Design review of an antibody Fv against a Lysinibacillus DUF1292 domain-containing protein

The target, a DUF1292 domain-containing protein from Lysinibacillus: MINEVVLTLLDEFQEEPQLITVTDEDGIDQVCEVIHTFSSEQFGKSYVLYVPVTDEPIEERDIFAAQYLSGNDGSIEELLPIETDEEWTFVEDILNEL

The starting Fv: VH: QITLKESGPTLVKPTQTLTLTCTFSGFKQYFEVMEVSWIRQPPGKALEWLASIKKPDDKYYNPSLKSRLTVTKDTSKNQVVLTMTNMDPVDTATYYCARTLRGVFRYWGQGTLVTVSS VL: DIQMTQSPSSLSTSVGDRVTITCRASQDIDDYLAWYQQKPGKAPKLLIYDADTLKSGVASRFSGSGSGTDFTFTISSLQPEDVATYFCQQSDDLPLTFGQGTKLEIK

Here is the predicted structure of the unmutated complex.
């Protein structure tokens, strides 16, 4: 399950969690934990993998991905949808390699 | 990990309809437009592409089998379903689903062997 | 339909040898060709797409070349774990079609 990969990444790296707030199409905010960030020279974009912070066990939470824009301090300032099938398979490759 | 898993019957009688389900584990955000294909392999023989689906109305079939195949997508369950009518012993094969990008099969399920026999 | 013909149908060589497998398409398919590895009882695994692009995570001893109708797959130095059947597949036109496979064994 994808949730087991998330658990392994969170435990194994033991870095301070980075939190972001994600707003859905209905305008509802969800606080999420950043799992991994990476960039593509091919697409010229940066991407983030994240999971919702909820009361549910981490192994039951879905994993999400988006492209992001950085602020001057390197923080994640804006999430944008991943636009193409090519980008999605690139992101899938990254998850499978972690 | 991104995963695909085939499920369904392993034994089917001639003339029956086969229904196989491919369950995707991965990013739910994109499943509605994610391309998934069905491919089969008779024992010891070459692979044969059967069908592909992106959006529910964006589907393609191998012309040699088109009259017997239906592929559908259930986005609420992250599932793609293949239906193949009028099964015959020559249809005995391992059936795979695969995550597809522009006709290339990037990730495969483990496959499920379907035997067609009396 | 685009017919894909592989050569040889089987091959037996030694660890460390260079392995070459060819694939010929019945019409020009540009570079829309993929190579897969399949071990006994397992699903195929994508190694190369677009004729020469190595999929992420695939060992660098694998390579591909060619365009048009003639394509080559190479293992630069055969390893014991490379024993498998190898297939080419065209993605230029429907129906998507595969070569019949090349069975690779170690002497």
């Amino acid at each position: 399950m994808i949730n087991e990969v998330v658990l392994t990444l969170l435990d194994e790296f033991q870095e301070e969690p980075q939190l972001i707030t994600v707003t859905d199409e209905d305008g509802i905010d969800q606080v999420c934990e950043v799992i991994h960030t990476f960039s593509s020279e091919q697409f010229g974009k940066s991407y983030v993998l994240y999971v919702p912070v909820t009361d549910e066990p981490i192994e039951e939470r879905d994993i999400f991905a988006a492209q992001y824009l950085s602020g001057n301090d390197g923080s994640i300032e804006e999430l944008l949808p991943i636009e193409t099938d090519e980008e999605w398979t690139f992101v899938e490759d990254i998850l499978n390699e972690l | 990990q991104i995963t695909l898993k085939e499920s369904g019957p392993t034994l089917v009688k001639p003339t029956q309809t086969l229904t196989l389900t491919c369950t995707f584990s991965g990013f739910k955000q994109y499943f509605e437009v994610m391309e998934v294909s069905w491919i089969r392999q008779p024992p010891g023989k070459a692979l044969e592409w059967l069908a592909s689906i992106k959006k529910p109305d964006d589907k393609y079939y191998n012309p040699s089998l088109k009259s017997r195949l239906t592929v559908t997508k259930d986005t609420s369950k992250n599932q793609v379903v293949l239906t193949m009518t009028n099964m015959d012993p020559v249809d005995t094969a391992t059936y795979y689903c695969a995550r597809t990008l522009r006709g290339v099969f990037r990730y495969w399920g483990q496959g499920t062997l379907v035997t067609v026999s009396s | 339909d685009i017919q894909m013909t592989q050569s040889p149908s089987s091959l037996s060589t030694s660890v460390g040898d260079r392995v070459t497998i060819t694939c010929r398409a019945s019409q020009d398919i540009d570079d829309y060709l993929a190579w897969y590895q399949q071990k006994p009882g397992k699903a195929p695994k994508l190694l190369i797409y677009d004729a020469d692009t190595l999929k992420s995570g695939v060992a660098s001893r694998f390579s591909g070349s060619g365009s048009g109708t003639d394509f080559t797959f190479t293992i630069s130095s055969l390893q014991p774990e490379d024993v498998a059947t190898y297939f080419c597949q065209q993605s230029d036109d429907l129906p998507l079609t595969f070569g019949q496979g090349t069975k690779l064994e170690i002497k």

Binder residues are marked HC (heavy chain) or LC (light chain), and unmarked residues belong to the target. Numbering runs sequentially along each chain and follows no antibody scheme. All structures and outcomes here are computed predictions, and none comes from an experiment.

The site is a hydrophobic patch with an acidic rim. Strand residues L49, F64 and A65 and loop residue I63 meet helical residues W88, V91 and L95, with D62, D85, E86, E92 and D93 around them. In the starting model, HC F27 lies in the patch, while CDR-H3 and CDR-L2 meet the acidic residues. Each design is compared with its parent, the best design so far.

Design 1 combines HC Q29R, HC R106K and LC S56G, and is a far poorer predicted binder. In the parent, HC Q29 rests against F64 and W88 and hydrogen-bonds to the A65 backbone, HC R106 pairs with D93, and LC S56 bonds to E97. The variant cannot be placed reliably, so its contacts are unknown. Arginine may fit badly in the glutamine's space, but the replacements cannot be judged separately.

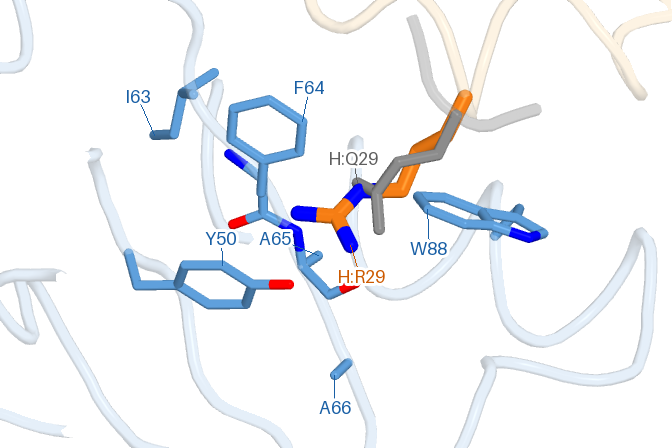
HC Q29R laid onto the parent's pose, with the old side chain gray, the new one orange and target residues, including F64, A65 and W88, blue. The close-ups each come from a single predicted structure, whose polar contacts are dashed; the description keeps to bonds found in a majority of the models.

Design 2, with HC F27W, HC Y30I and HC R106Y, is strongly disfavored by the calculation and has no dependable pose. Tryptophan may crowd the patch that HC F27 fills. Isoleucine cannot reproduce the side-chain hydrogen bond from HC Y30 to D85, and tyrosine lacks the charge with which HC R106 meets D93.

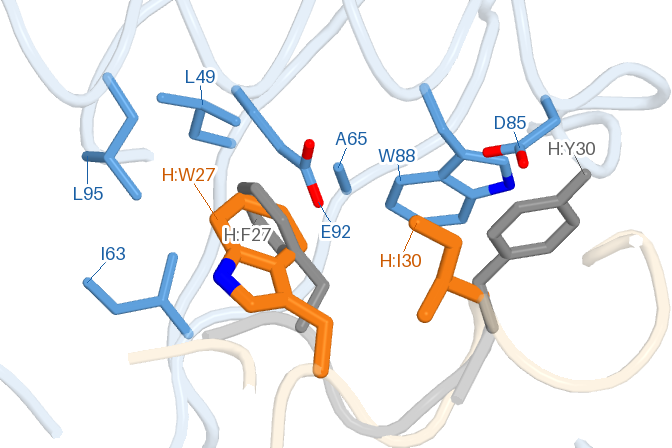
HC F27W and HC Y30I with target L49, I63, D85 and W88.

Design 3 brings HC F27V, HC Y30W and HC R99K, which together are predicted to weaken binding greatly. No trustworthy complex emerges. Valine probably covers too little of the patch, and lysine, though still positive, may not reach E92 as HC R99 does. The effect of tryptophan at HC 30 cannot be read from this combination.

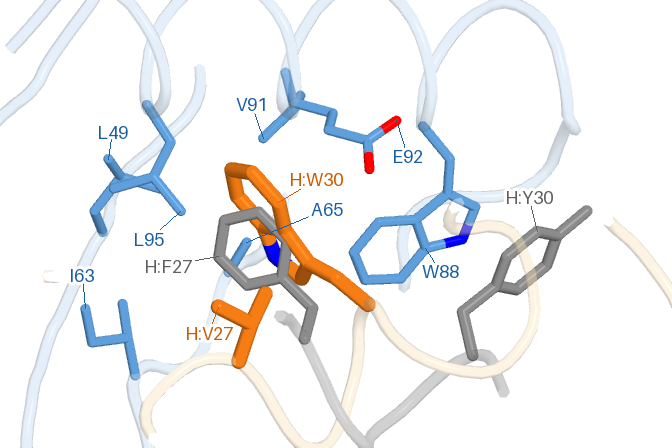
HC F27V and HC Y30W with target L49, W88, V91 and L95.

Design 4 carries HC Y30W, HC V33G and HC K54D, and is a better predicted binder. HC W30 keeps the tyrosine's contacts with D85 and W88, including a hydrogen bond to D85, and extends to E83 and T84. HC G33 only grazes D85, while HC D54 brings a like charge near it. Elsewhere, HC Y107 trades contact with E92 for N96. The broader indole ring, which can still donate a hydrogen bond, is a plausible but unisolated source of the gain. All three replacements enter the new parent.

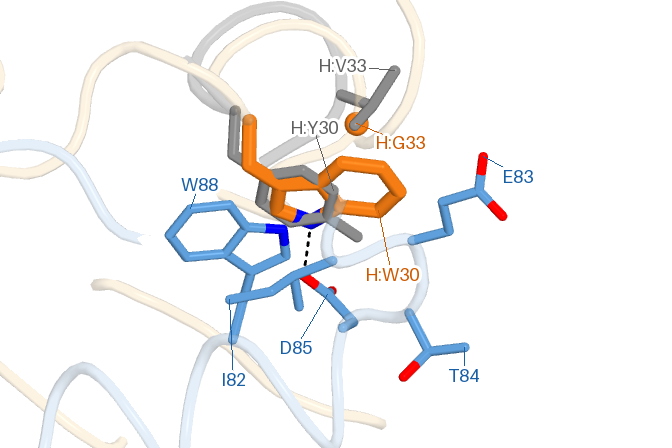
HC Y30W and HC V33G with target E83, T84, D85 and W88.

Design 5 makes HC E35G, HC R99Y and HC R106K, and is far inferior by the score. Its placement is uncertain. Removing HC E35 should ease repulsion from D85, but the parent's HC R99 forms salt bridges with both D85 and E92, which neutral tyrosine cannot do. That loss may outweigh any relief, and glycine may also loosen the domain.

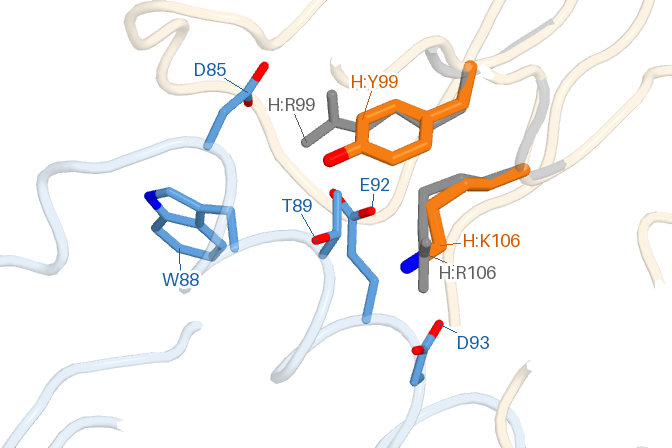
HC R99Y and HC R106K laid onto the parent's pose, with target D85, E92 and D93.

In design 6, HC L101Y, HC R106K and HC Y107G are predicted to diminish binding sharply. The parent's HC L101 lies against D85, E86 and T89, and HC Y107 hydrogen-bonds to D93 and N96. Glycine removes that bonding side chain, and a ring at HC 101 may crowd the helix, although there is no reliable pose to confirm it.

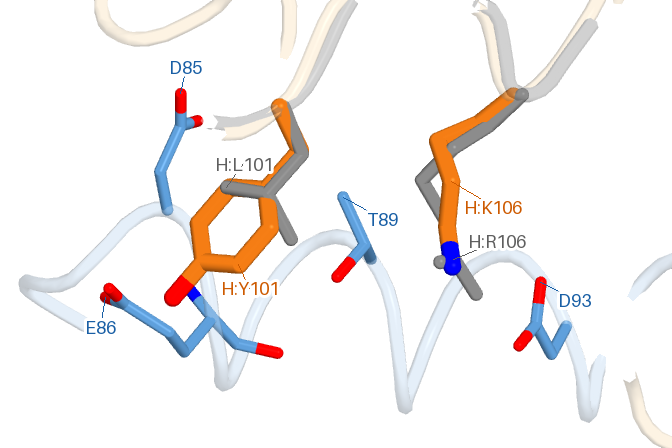
HC L101Y and HC R106K laid onto the parent's pose, with target D85, E86, T89 and D93.

Design 7 joins HC F27W, HC M34Y and HC R106Y, and the calculation heavily disfavors it, leaving the binding mode unresolved. HC M34 only brushes D85 and E92 in the parent. The other two replacements repeat those in design 2, so an oversized ring in the patch and the lost D93 salt bridge are again suspects.

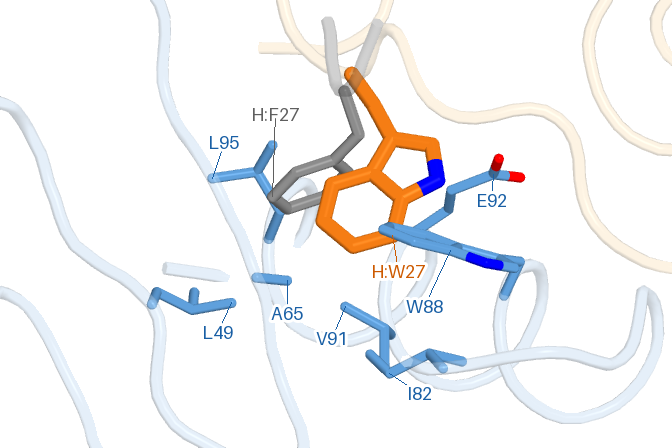
HC F27W laid onto the parent's pose, with target L49, A65, W88 and L95.

Design 8 introduces HC W30Y, HC M34R and HC L101Q, and is about level with the parent by the score. HC Y30 gives up E83 and T84 but retains D85 and W88. HC R34 gains a salt bridge to E92, and HC Q101 exchanges some packing for hydrogen bonds to D85 and T89, while HC Y107 loses its bond to N96. Gains and losses may cancel, suggesting that this helix accepts polar partners. The parent is retained.

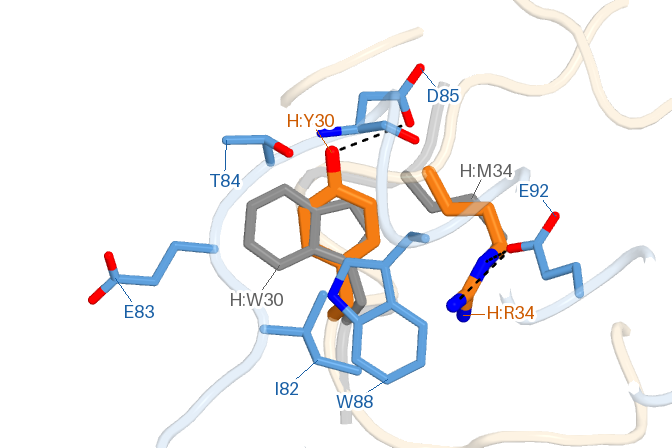
HC W30Y and HC M34R with target E83, D85, W88 and E92.

With HC W30K, HC T100H and HC R102N, design 9 is a much poorer predicted binder and lacks a credible pose. Lysine suits the acidic surroundings in charge, but it cannot offer W88 the flat face of HC W30. Asparagine also forfeits the salt bridge from HC R102 to E86, and histidine adds bulk where HC T100 just meets D85.

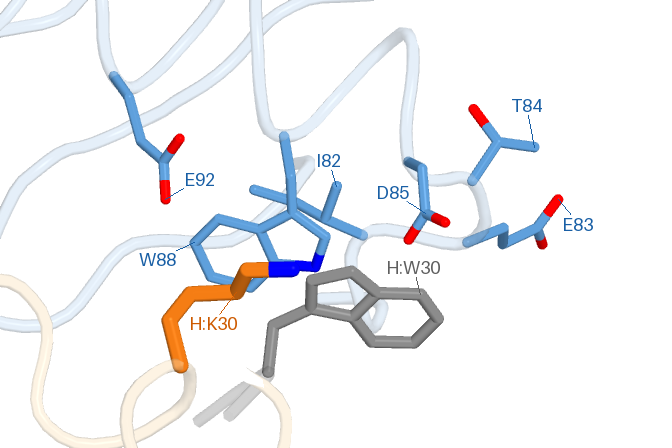
HC W30K with target E83, T84, D85 and W88.

Design 10 has HC F27V, HC Y107N and LC K55T, and is predicted to weaken binding substantially. In a shifted pose, HC V27 still touches F64, A65 and W88 but no longer reaches L49, I63, V91 or L95, consistent with a side chain too short for the patch. HC N107 and LC T55 lose their predecessors' bonds to D93 and find no lasting partner, so the penalty may be shared.

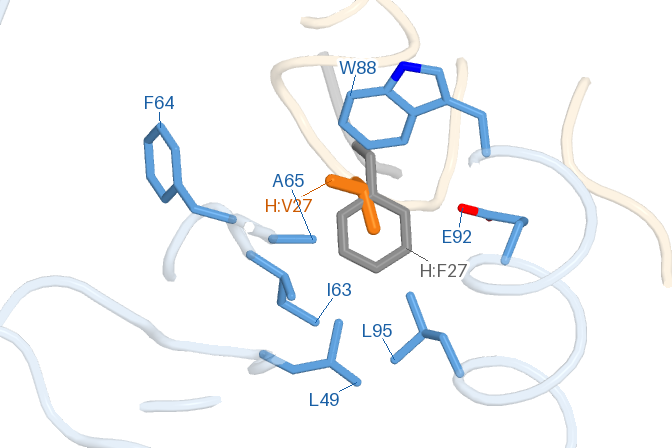
HC F27V with target L49, I63, F64, A65 and W88.

Design 11, carrying HC F27W, HC R99Y and HC R102S, is greatly inferior by the score. The model finds no convincing arrangement. The replacements enlarge the ring in the patch while removing the charges that pair with D85, E92 and E86, and either change could be costly.

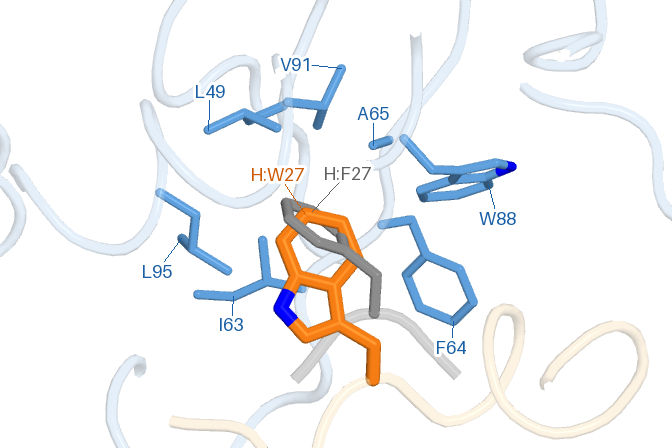
HC F27W with target L49, F64, W88 and V91.

Design 12 uses HC F27I, HC K28Y and HC R99Y, and is strongly disfavored by the calculation, with no settled pose. Isoleucine is hydrophobic, but its branched shape may not span the patch as a phenyl ring does. The tyrosines also cannot maintain the salt bridges from HC K28 to D62 and from HC R99 to the helix.

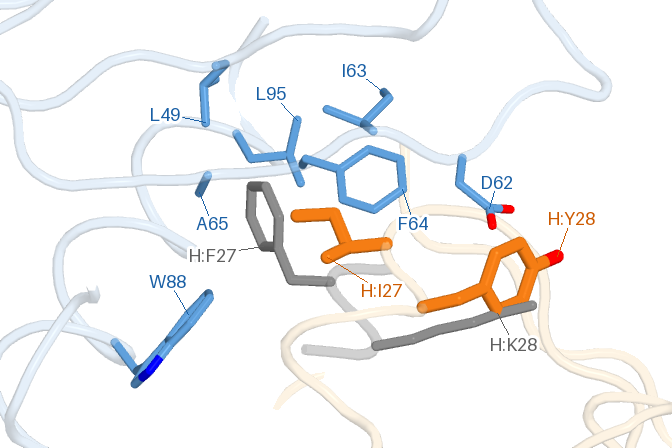
HC F27I and HC K28Y with target D62, I63, F64 and W88.

Design 13 combines HC D58E, HC R102G and HC R106D, and is predicted to boost binding. HC 58 has no steady target contact before or after. HC G102 loses the E86 salt bridge, and HC D106 loses the one to D93 and sits near the like-charged D85. The pose shifts, bringing HC E32 near E25 and costing HC I2 its backbone bond to N96. These contacts do not explain the gain, though the outcome shows that both arginines are dispensable in this combination. This design becomes the parent.

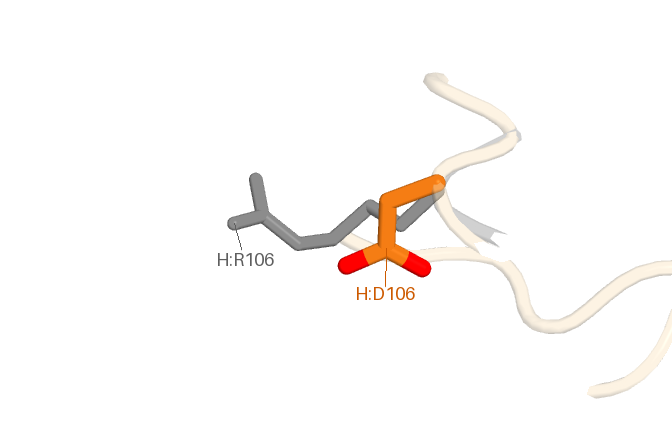
HC R106D with the old binder laid onto the new pose and no target residue near enough to draw.

Design 14 makes HC Q29E, HC G33S and LC D93S, and is a poorer predicted binder. HC E29 keeps the contacts with F64, W88 and the A65 backbone but lacks the hydrogen bond that the parent's HC Q29 makes to Y50. Neither of the other positions steadily touches the target, before or after. The lost bond and a negative charge beside hydrophobic residues are the likeliest causes, although indirect effects remain possible.

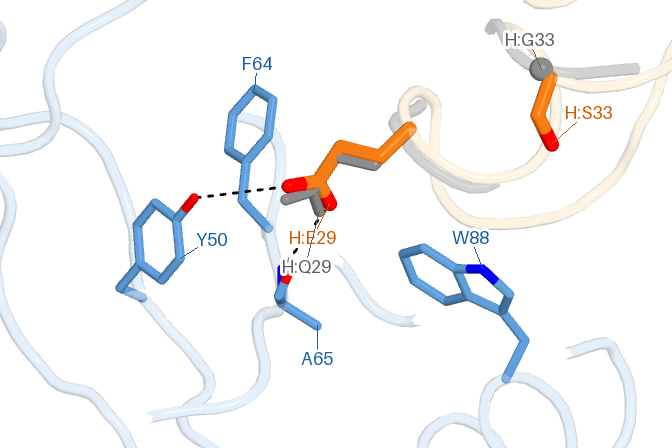
HC Q29E and HC G33S with target Y50, F64, A65 and W88.

In design 15, HC F27Y, HC K28N and HC W30L are predicted to diminish binding severely, and the complex is left undefined. Tyrosine would bring a hydroxyl into the hydrophobic patch, asparagine removes the charge facing D62, and leucine's side chain cannot hydrogen-bond to D85. Each may contribute.

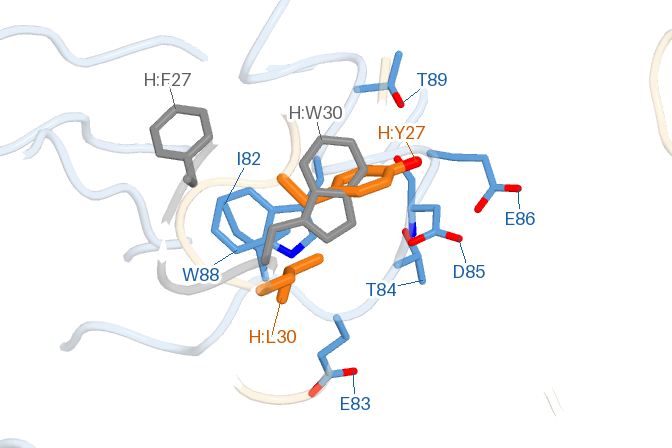
HC F27Y and HC W30L laid onto the parent's pose, with target D85, W88 and T89.

Design 16 carries HC F27M, HC K28N and HC W30N, and is far inferior by the score. It too cannot be positioned with confidence. Flexible methionine may fill the patch less well than a rigid ring, the D62 salt bridge is again unavailable, and asparagine offers W88 much less surface than tryptophan does.

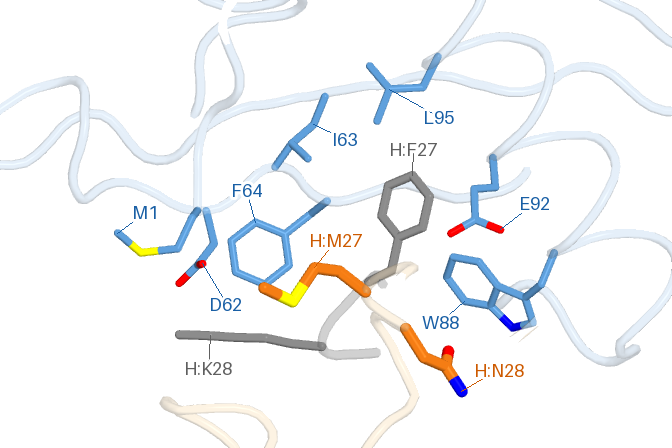
HC F27M and HC K28N laid onto the parent's pose, with target D62, I63, F64 and W88.

The best overall is design 13, a far better predicted binder than the start, with a confidently modelled interface. It carries HC Y30W, HC V33G, HC K54D, HC D58E, HC R102G and HC R106D, and its light chain is unchanged.

Its sequence: VH: QITLKESGPTLVKPTQTLTLTCTFSGFKQWFEGMEVSWIRQPPGKALEWLASIDKPDEKYYNPSLKSRLTVTKDTSKNQVVLTMTNMDPVDTATYYCARTLGGVFDYWGQGTLVTVSS VL: DIQMTQSPSSLSTSVGDRVTITCRASQDIDDYLAWYQQKPGKAPKLLIYDADTLKSGVASRFSGSGSGTDFTFTISSLQPEDVATYFCQQSDDLPLTFGQGTKLEIK

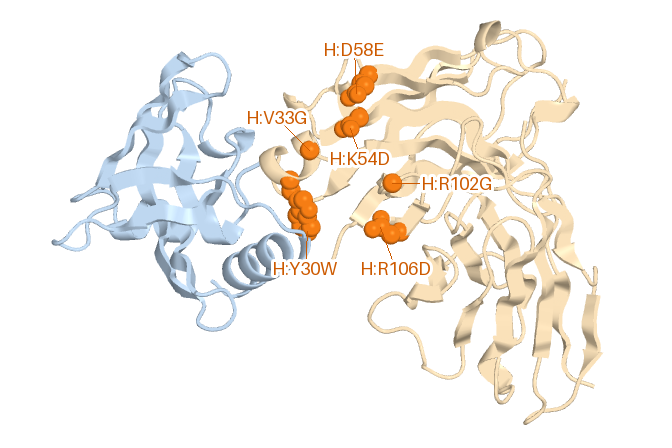
The whole final complex, with the target pale blue, the binder pale orange and side chains that differ from the start as orange spheres.

The predictions favor an interface carried by CDR-H1, with phenylalanine at HC 27 filling the patch between strands and helix. Every design with tryptophan, tyrosine, valine, isoleucine or methionine there fares far worse, though always alongside other replacements. Beside it, they favor a positive HC K28 facing D62 and a neutral amide at HC 29 bonding to Y50 and the A65 backbone. HC 30 suits an aromatic hydrogen-bond donor against D85 and W88. Tryptophan and tyrosine both serve, whereas isoleucine, leucine, lysine and asparagine appear only in much poorer predicted binders.

Outside that loop, the predictions favor keeping HC R99 against D85, again on evidence from combined replacements. They do not favor positive charge everywhere on this acidic target, since both improvements remove some, and the salt bridges from HC R102 and HC R106 can be given up. What they suggest avoiding is reshaping HC 27, charging HC 29, losing the ring at HC 30, or neutralizing HC 28 or HC 99.